A phenylalanine side chain, projecting from a target helix beside a histidine and a lysine, marked one end of the binding site. The target was a LysR substrate-binding domain-containing protein from Comamonas, and the designs were variants of a 74-residue minibinder. Every structure and binding verdict here came from computation, with no experiment behind it.

Target sequence: MDTEGLKLFLTVLEQGSLTRAAAVLDTSASLLSRKIAQLERECAGSLFHRTGRGVVPSELGRRLVPSAQRILAEAEGMRAEAQSMAGIPSGEVRLGLLPTVAMVIASQLYHEVKFRFPQVSLALYEGYTGQLEEWLDQGKIDVAVMFHYGKGIPQNQDLLAPVDACLIAGHGDPLTSSAHLPFDSLDGLPLVLPSAPSALRVALETLANRRRIRLNPVIEANSIQVQLQLVASGGCYTIIPFHAVVPQLQNGQLQASVITQPSIERWLTLQLTTQRPSTLATREVARGLRGILEDLAEQGAWGTTGRETS

Starting binder sequence: GRTRAQRVIRFMHMYDLRLFLEGQREGDLDPGGAEYIRHFQRNRDFYRSLDPDFDALLAEATRLNAELERRARQ

Predicted structure:
Amino acid sequence: MDTEGLKLFLTVLEQGSLTRAAAVLDTSASLLSRKIAQLERECAGSLFHRTGRGVVPSELGRRLVPSAQRILAEAEGMRAEAQSMAGIPSGEVRLGLLPTVAMVIASQLYHEVKFRFPQVSLALYEGYTGQLEEWLDQGKIDVAVMFHYGKGIPQNQDLLAPVDACLIAGHGDPLTSSAHLPFDSLDGLPLVLPSAPSALRVALETLANRRRIRLNPVIEANSIQVQLQLVASGGCYTIIPFHAVVPQLQNGQLQASVITQPSIERWLTLQLTTQRPSTLATREVARGLRGILEDLAEQGAWGTTGRETS
Amino acid sequence: GRTRAQRVIRFMHMYDLRLFLEGQREGDLDPGGAEYIRHFQRNRDFYRSLDPDFDALLAEATRLNAELERRARQ
Repeated sequence: MDTEGLKLFLTVLEQGSLTRAAAVLDTSASLLSRKIAQLERECAGSLFHRTGRGVVPSELGRRLVPSAQRILAEAEGMRAEAQSMAGIPSGEVRLGLLPTVAMVIASQLYHEVKFRFPQVSLALYEGYTGQLEEWLDQGKIDVAVMFHYGKGIPQNQDLLAPVDACLIAGHGDPLTSSAHLPFDSLDGLPLVLPSAPSALRVALETLANRRRIRLNPVIEANSIQVQLQLVASGGCYTIIPFHAVVPQLQNGQLQASVITQPSIERWLTLQLTTQRPSTLATREVARGLRGILEDLAEQGAWGTTGRETS
Repeated sequence: GRTRAQRVIRFMHMYDLRLFLEGQREGDLDPGGAEYIRHFQRNRDFYRSLDPDFDALLAEATRLNAELERRARQ
């Protein structure tokens, strides 16, 4: 029983259909069926039951999944180790970022990879936390930087830094003239917010219910560019991380107050895919990315420290 | 506030030059280094406004790039 056969087995399970699995694997359904039949002979039992809607795992099939996954992970580990013995990071690294994070770090990461790992190419994917989690689970991306909301410790994620939520307004707004703003001040404000089920929206609604205040979303917009344009025109507010508006804060176009008492709890996190062992290129890019994110934390990009009071 | 934003902006724009210099100090020649240095030269007023050390950093990068190119031709 070889790793090709195990990969075919797991792919058929994931897709629930021989036709879809064959498409994903870039092969014919008849060839895939023959290879599955060979694997079933080697196991002395059926791994699937055919249904009118595709295939489902047999009891034997379900029992073999953990072992098949471990064998494939070990095989990828061997490949990664062979690459590390060459000592030169190379190949493609697929990186998933929140749009607001990408705006801040893309240039630094590009230049770090260009200067330090010239044989590595980056592919950058932008998405919100739910999409990035899905892409990690599918193995579409190798590394993701996301927000984690709440007090729980996330599985398989490195907590890097707390991330401020700022109330953002146009120039001259008196409510946002101070560095900080209590959460209850959001009561009744004309807000531009992302639609549910965005993680920010859910966190805001949860906290507002606990604080017994009413959020007033006068328009729902999911694009940060649209949110900022609406706020700059006056008459409404949005809630955006500090790092996303740094240029507009510097030139005085926008104003920001960090929401406190309570703060909206969220963390900047970094996670590698669990679908395969990491390559040398992925590990080195992730290490460089972590370094950039940590250096920016020291500058106050994500959350405040005591330095902002001086 | 504005000081917080200024620190972040400085990092965002100056990180690349400082990283480039670190590589040069370790002997690394970037094949595109001369064009990269010309970018900073063309935009000198902008970078000076962000970092008071900019002129010194650019002068060092220029010297090291010329030296590394000379060594690579030998």

That phenylalanine was the target's Phe115. The binder's first helix ran from the target's Asp164 and Phe242, past Val246 and Leu296, to His111 and Phe115, where the binder's loop and second helix also made contact. Throughout, residues numbered above 100 are the target's and the others are the binder's. Each trial was compared with the parent, meaning the best design up to that point.

Trial 1 made p.Arg4Gln in the binder's first helix. Arg4 had formed a salt bridge with the target's Asp164, hydrogen-bonded to the Gly300 backbone, and rested against Phe242 and Glu308. Predicted binding was far weaker, and the parent was kept. The variant could not be placed reliably on the target. Glutamine is shorter and uncharged, so loss of the salt bridge was a plausible cause.

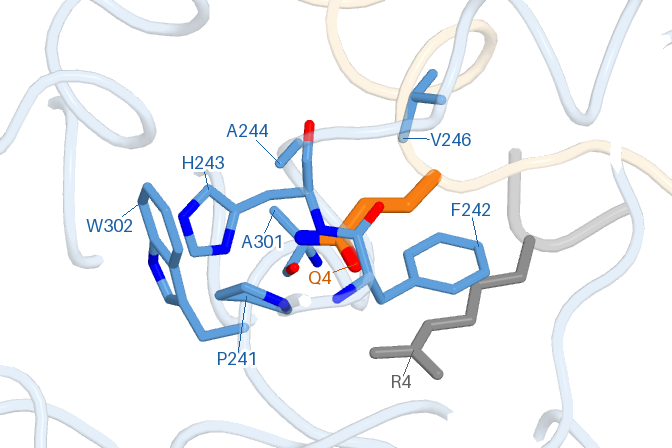
The p.Arg4Gln variant laid onto the parent's pose, with the old side chain gray, the new one orange, and target residues including Phe242, Val246 and Trp302 blue. In every panel, a dashed line is a polar contact in that particular model; the description keeps to bonds found in a majority of the models.

Trial 2 tested p.Phe11Asn, further along the same helix, where the ring had lain against the target's Asp295, Leu296 and Gln299. The variant was far inferior by the score and was dropped. Its binding position was uncertain. A small polar amide probably could not replace the broad nonpolar surface that had covered Leu296.

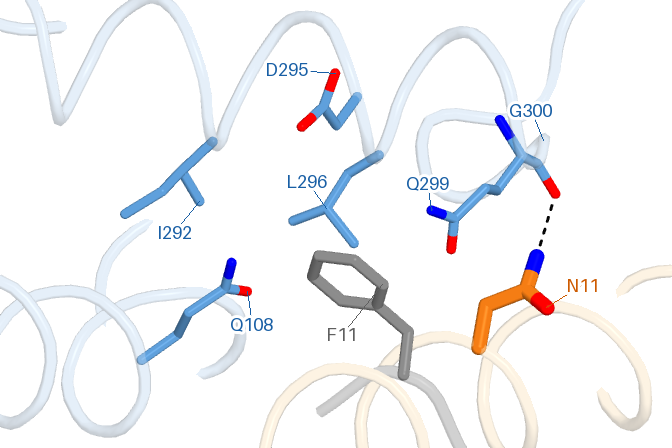
The p.Phe11Asn site with target residues Ile292, Asp295, Leu296 and Gln299.

Trial 3 introduced p.Phe20Arg, replacing a first-helix ring that had leaned on the target's Phe115. This design was predicted to bind much more weakly, so the parent stood. No dependable complex emerged. Arginine may have been unwelcome because it brought a positive charge to a nonpolar contact near the target's Lys114.

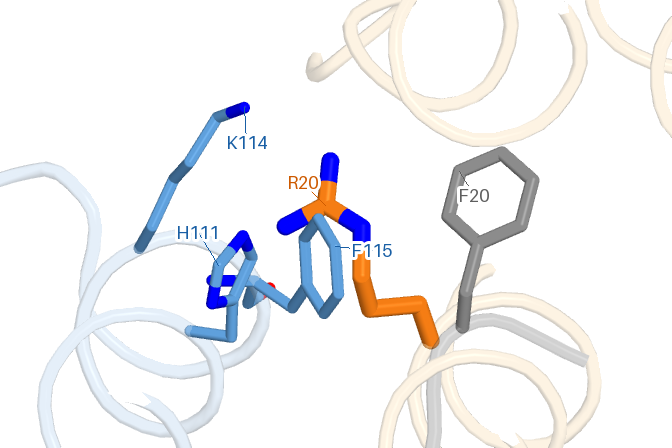
The p.Phe20Arg variant overlaid on the parent's pose, beside target His111, Lys114 and Phe115.

Trial 4 combined p.Leu19Phe in the first helix with p.Asp30Gln in the loop. Leu19 had touched the target's His111, Glu112 and Phe115, while Asp30 had touched Phe115. Predicted binding was essentially unchanged, and neither mutation was retained. Phe19 met Glu112, Phe115 and Arg116, and Gln30 stayed against Phe115. Exchanging His111 for Arg116 may have been an even trade, although opposing effects of the two mutations could not be excluded.

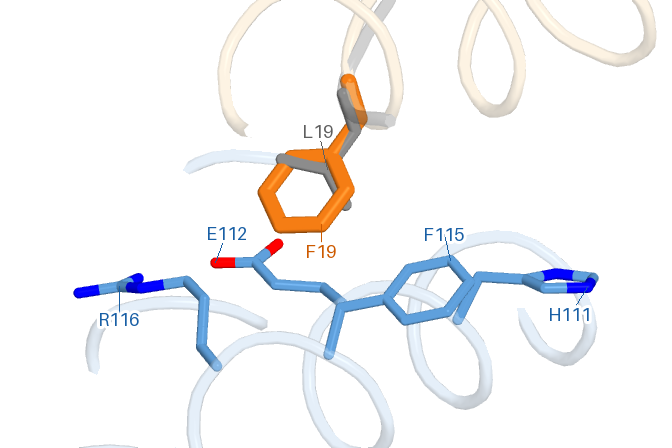
The p.Leu19Phe site among target residues His111, Glu112, Phe115 and Arg116.

Trial 5 changed the loop alone with p.Asp30Ile, removing the carboxylate that had sat against the target's Phe115. The variant was superior by the score and became the parent. Ile30 touched the same ring. A branched hydrocarbon probably suited that aromatic surface better than aspartate, which is costly to withdraw from water. Polar glutamine had brought no evident gain in the preceding pair, consistent with this reading.

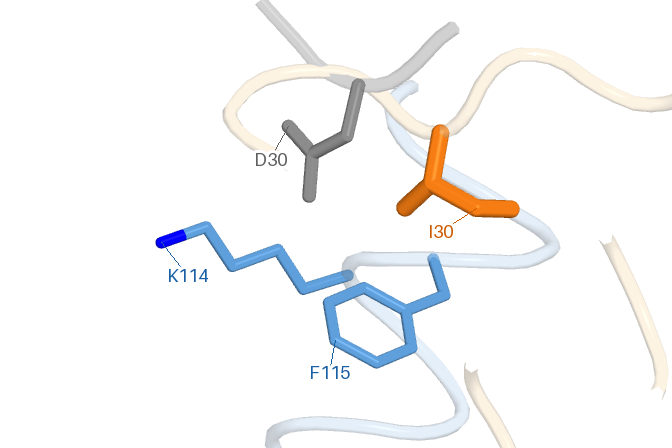
The p.Asp30Ile site next to target Lys114 and Phe115.

Trial 6 made p.Arg7Met in the first helix. Arg7 had lain along the target's Gln299 and donated a hydrogen bond to its backbone. Predicted binding became far weaker, and the mutation was discarded. The modelled placement was too uncertain to yield contacts. Methionine kept much of the length but neither the charge nor the donor groups, and either loss might have mattered.

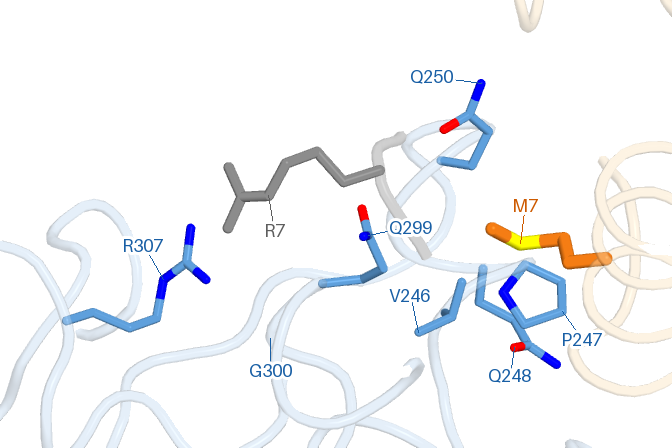
The p.Arg7Met variant set onto the parent's pose, with target Gln250, Gln299, Gly300 and Arg307.

Trial 7 replaced the same arginine, with its hydrogen bond to the Gln299 backbone, through p.Arg7Lys. The result was comparable by the score, which left the parent in place. Lys7 only grazed Gln299. Since the hydrogen bond disappeared at little cost, the contrast with methionine suggested that a positive, water-friendly side chain mattered more than that particular bond.

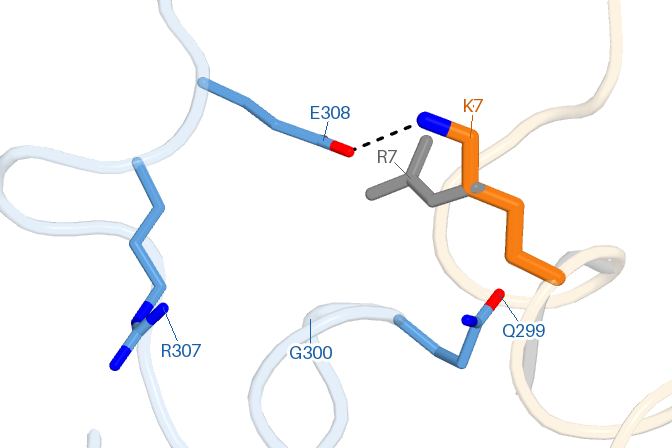
The p.Arg7Lys site near target Gln299, Gly300, Arg307 and Glu308.

Trial 8 placed p.Asp16Pro within the first helix, where aspartate had touched and hydrogen-bonded to the target's His111. The variant was predicted to bind more tightly and was carried forward. Pro16 sat against His111. Elsewhere, the binder's Arg4 gained contact with Gly303, Leu19 with His111 and Tyr36 with Lys114, while the Met12 backbone lost its hydrogen bond to Gln108. Proline usually strains a helix, but here its compact ring may have let the neighbouring side chains settle closer to the target.

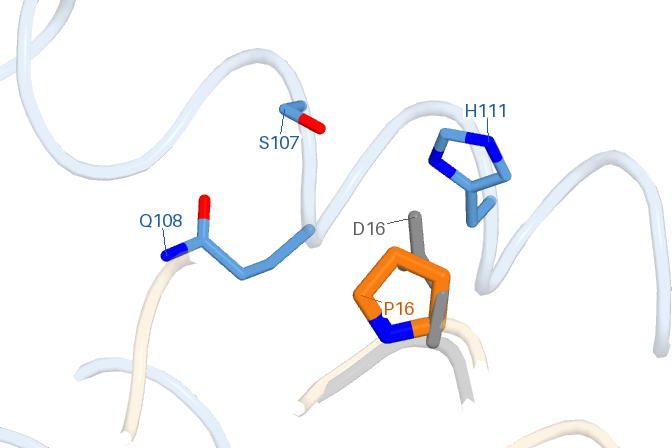
The p.Asp16Pro site with target Ser107, Gln108 and His111.

Trial 9 tested p.Arg4Gly. In this parent, Arg4 had paired with the target's Asp164, hydrogen-bonded to the Gly300 backbone, and contacted Phe242 and Gly303. Predicted binding was weaker, so arginine stayed. Gly4 made only glancing contact with Phe242 and Gln299. Together with the glutamine result, this pointed to a need for arginine's reach and charge.

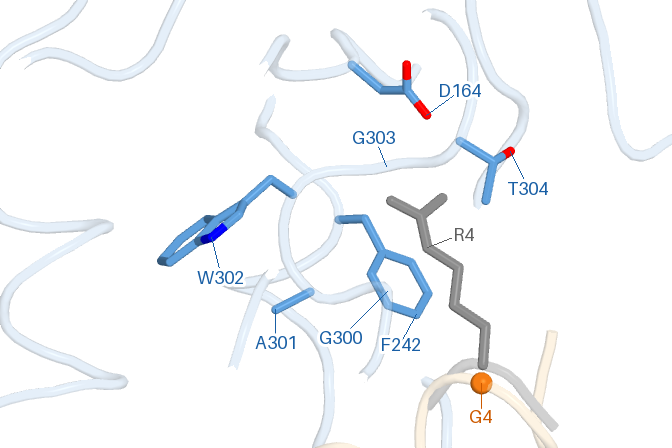
The p.Arg4Gly site with target Asp164, Phe242, Gly300 and Gly303.

Trial 10 introduced p.Pro16Tyr where proline had rested on the target's His111. By the score the variant was far inferior, and proline was retained. There was no trustworthy bound arrangement to inspect. Both aspartate and proline had fitted here, so tyrosine was probably too bulky for the space against the target helix.

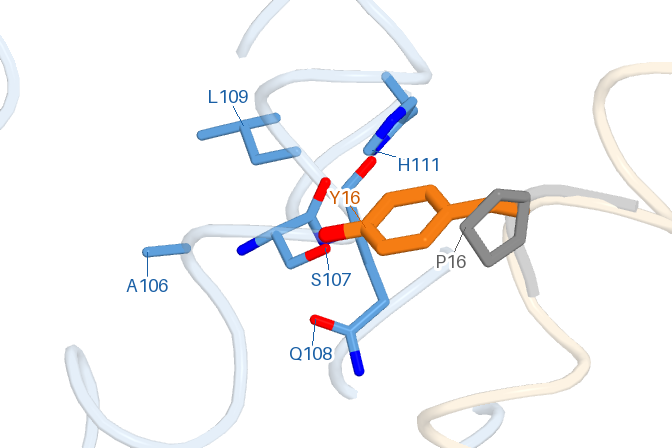
The p.Pro16Tyr variant superposed on the parent's pose, near target Ser107, Gln108 and His111.

Trial 11 made p.Gly23Leu late in the first helix, where glycine had lacked any consistent contact with the target. Predicted binding was stronger, making this variant the parent. Leu23 reached the target's Phe115 and Arg116. It likely extended the nonpolar cover around the ring, and leucine's greater preference for helices may also have helped.

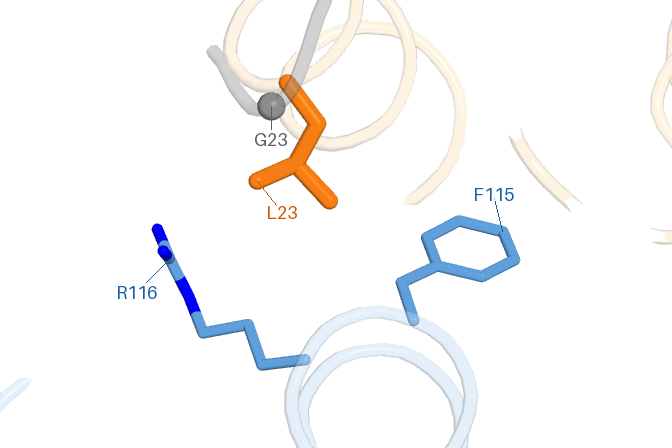
The p.Gly23Leu site beside target Phe115 and Arg116.

Trial 12 shortened a first-helix side chain with p.Ile9Val. Ile9 had nestled against the target's Val246 and Gln250. The variant was predicted to bind about as tightly as the parent and was not adopted. Val9 kept the same partners, suggesting that isoleucine's extra carbon contributed little.

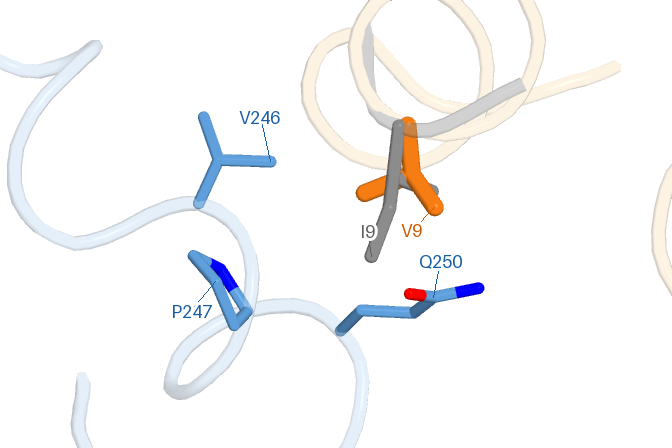
The p.Ile9Val site with target Val246, Pro247 and Gln250.

Trial 13 applied p.Tyr36Glu to the second helix. Tyr36 had hydrogen-bonded to the target's His111 and Lys114 while lying against both and against Phe115. Predicted binding stayed about level, and tyrosine was kept. Glu36 formed a salt bridge with Lys114 and still touched Phe115, though the binder's Leu19 lost contact with His111. The new charge pair apparently offset what was given up.

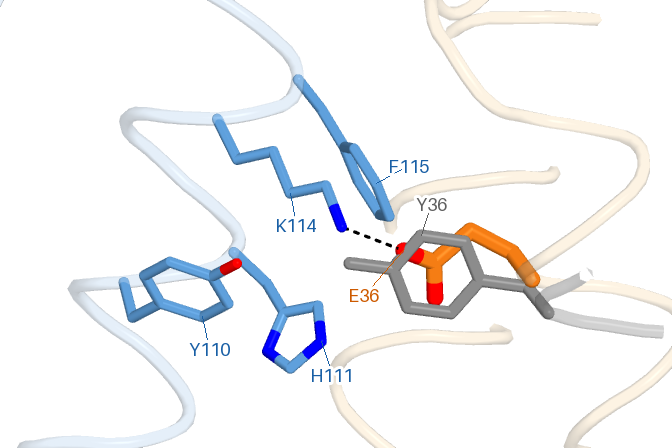
The p.Tyr36Glu site among target Tyr110, His111, Lys114 and Phe115.

Trial 14 paired p.Phe20Met in the first helix with p.Gly32Asp in the loop. Phe20 had contacted the target's Phe115, whereas Gly32 had no regular partner. The double mutant was superior by the score, and both mutations passed into the parent. Met20 merely brushed Phe115, Asp32 formed a salt bridge with Lys114, and the binder's Pro31 came against Phe115. The salt bridge was a plausible contributor, but neither mutation was tested alone. Methionine, unlike the earlier arginine, at least kept position 20 nonpolar.

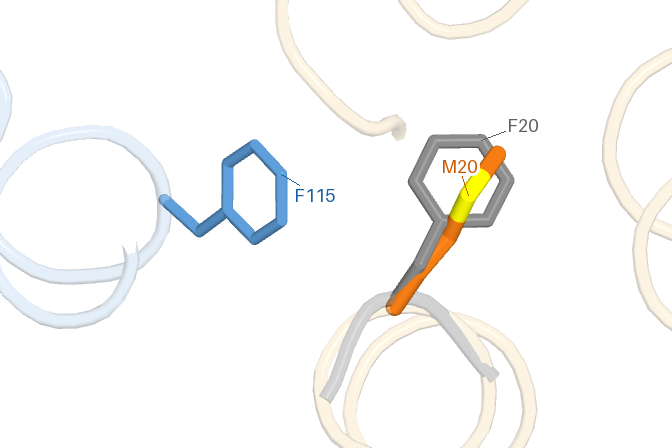
The p.Phe20Met site next to target Phe115.

Trial 15 tested p.Tyr15Ser in the middle of the first helix. Tyr15 had spanned the target's Gln108 and Ile292 and hydrogen-bonded to Glu112. The design was predicted to bind more weakly and was set aside. Ser15 scarcely reached Gln108, although the binder's Met20 made fuller contact with Phe115. Serine retained a hydroxyl but seemed too short to deliver it to Glu112 or to fill the ring's space.

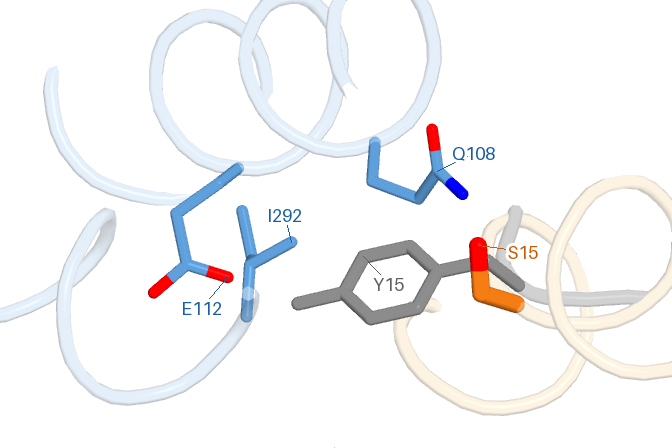
The p.Tyr15Ser site with target Gln108, Glu112 and Ile292.

Trial 16 made p.Tyr36Phe in the second helix, where tyrosine had hydrogen-bonded to the target's His111 and Lys114 and rested against His111 and Phe115. Predicted binding was weaker, and the parent remained. Phe36 touched His111, Lys114 and Phe115 without hydrogen bonds, and the binder's Asp32 added close contact with Lys114. Because glutamate had been tolerated here, a polar group able to engage Lys114 appeared more valuable than the ring alone.

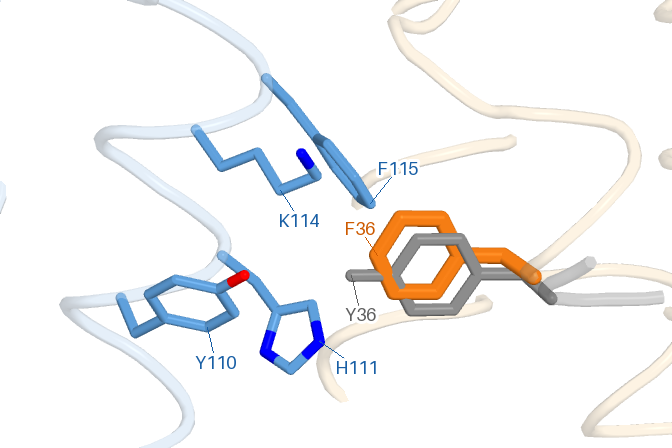
The p.Tyr36Phe site among target Tyr110, His111, Lys114 and Phe115.

The best design overall was the one from trial 14, carrying p.Asp16Pro, p.Phe20Met, p.Gly23Leu, p.Asp30Ile and p.Gly32Asp. It was far superior to the start by the score, and its interface was predicted with confidence. That model also showed a salt bridge between the binder's Glu22 and the target's Arg116.

Final binder sequence: GRTRAQRVIRFMHMYPLRLMLELQREGDLIPDGAEYIRHFQRNRDFYRSLDPDFDALLAEATRLNAELERRARQ

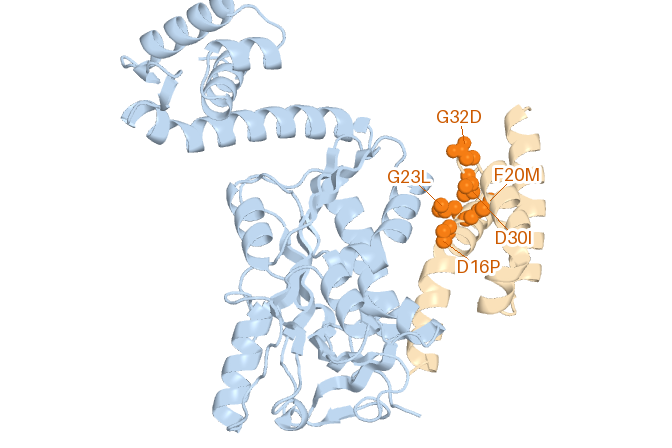
The whole final complex, with the target pale blue, the binder pale orange, and side chains that differ from the start as orange spheres.

The predictions favored a binder whose first helix carried most of the interface: Arg4 reaching the target's Asp164, a positive side chain at position 7, Phe11 over Leu296, and Tyr15 linking Ile292 with Glu112. Either isoleucine or valine served at position 9, and compact proline was preferred at 16. Around the target's Phe115 they favored nonpolar side chains, notably Leu23 and Ile30. Near Lys114 they favored a polar partner, tyrosine or glutamate at 36, and also Asp32 when introduced together with Met20. They disfavored short, neutral replacements at 4, 11 and 15, methionine at 7, a bulky ring at 16, arginine at 20, and a ring without its hydroxyl at 36.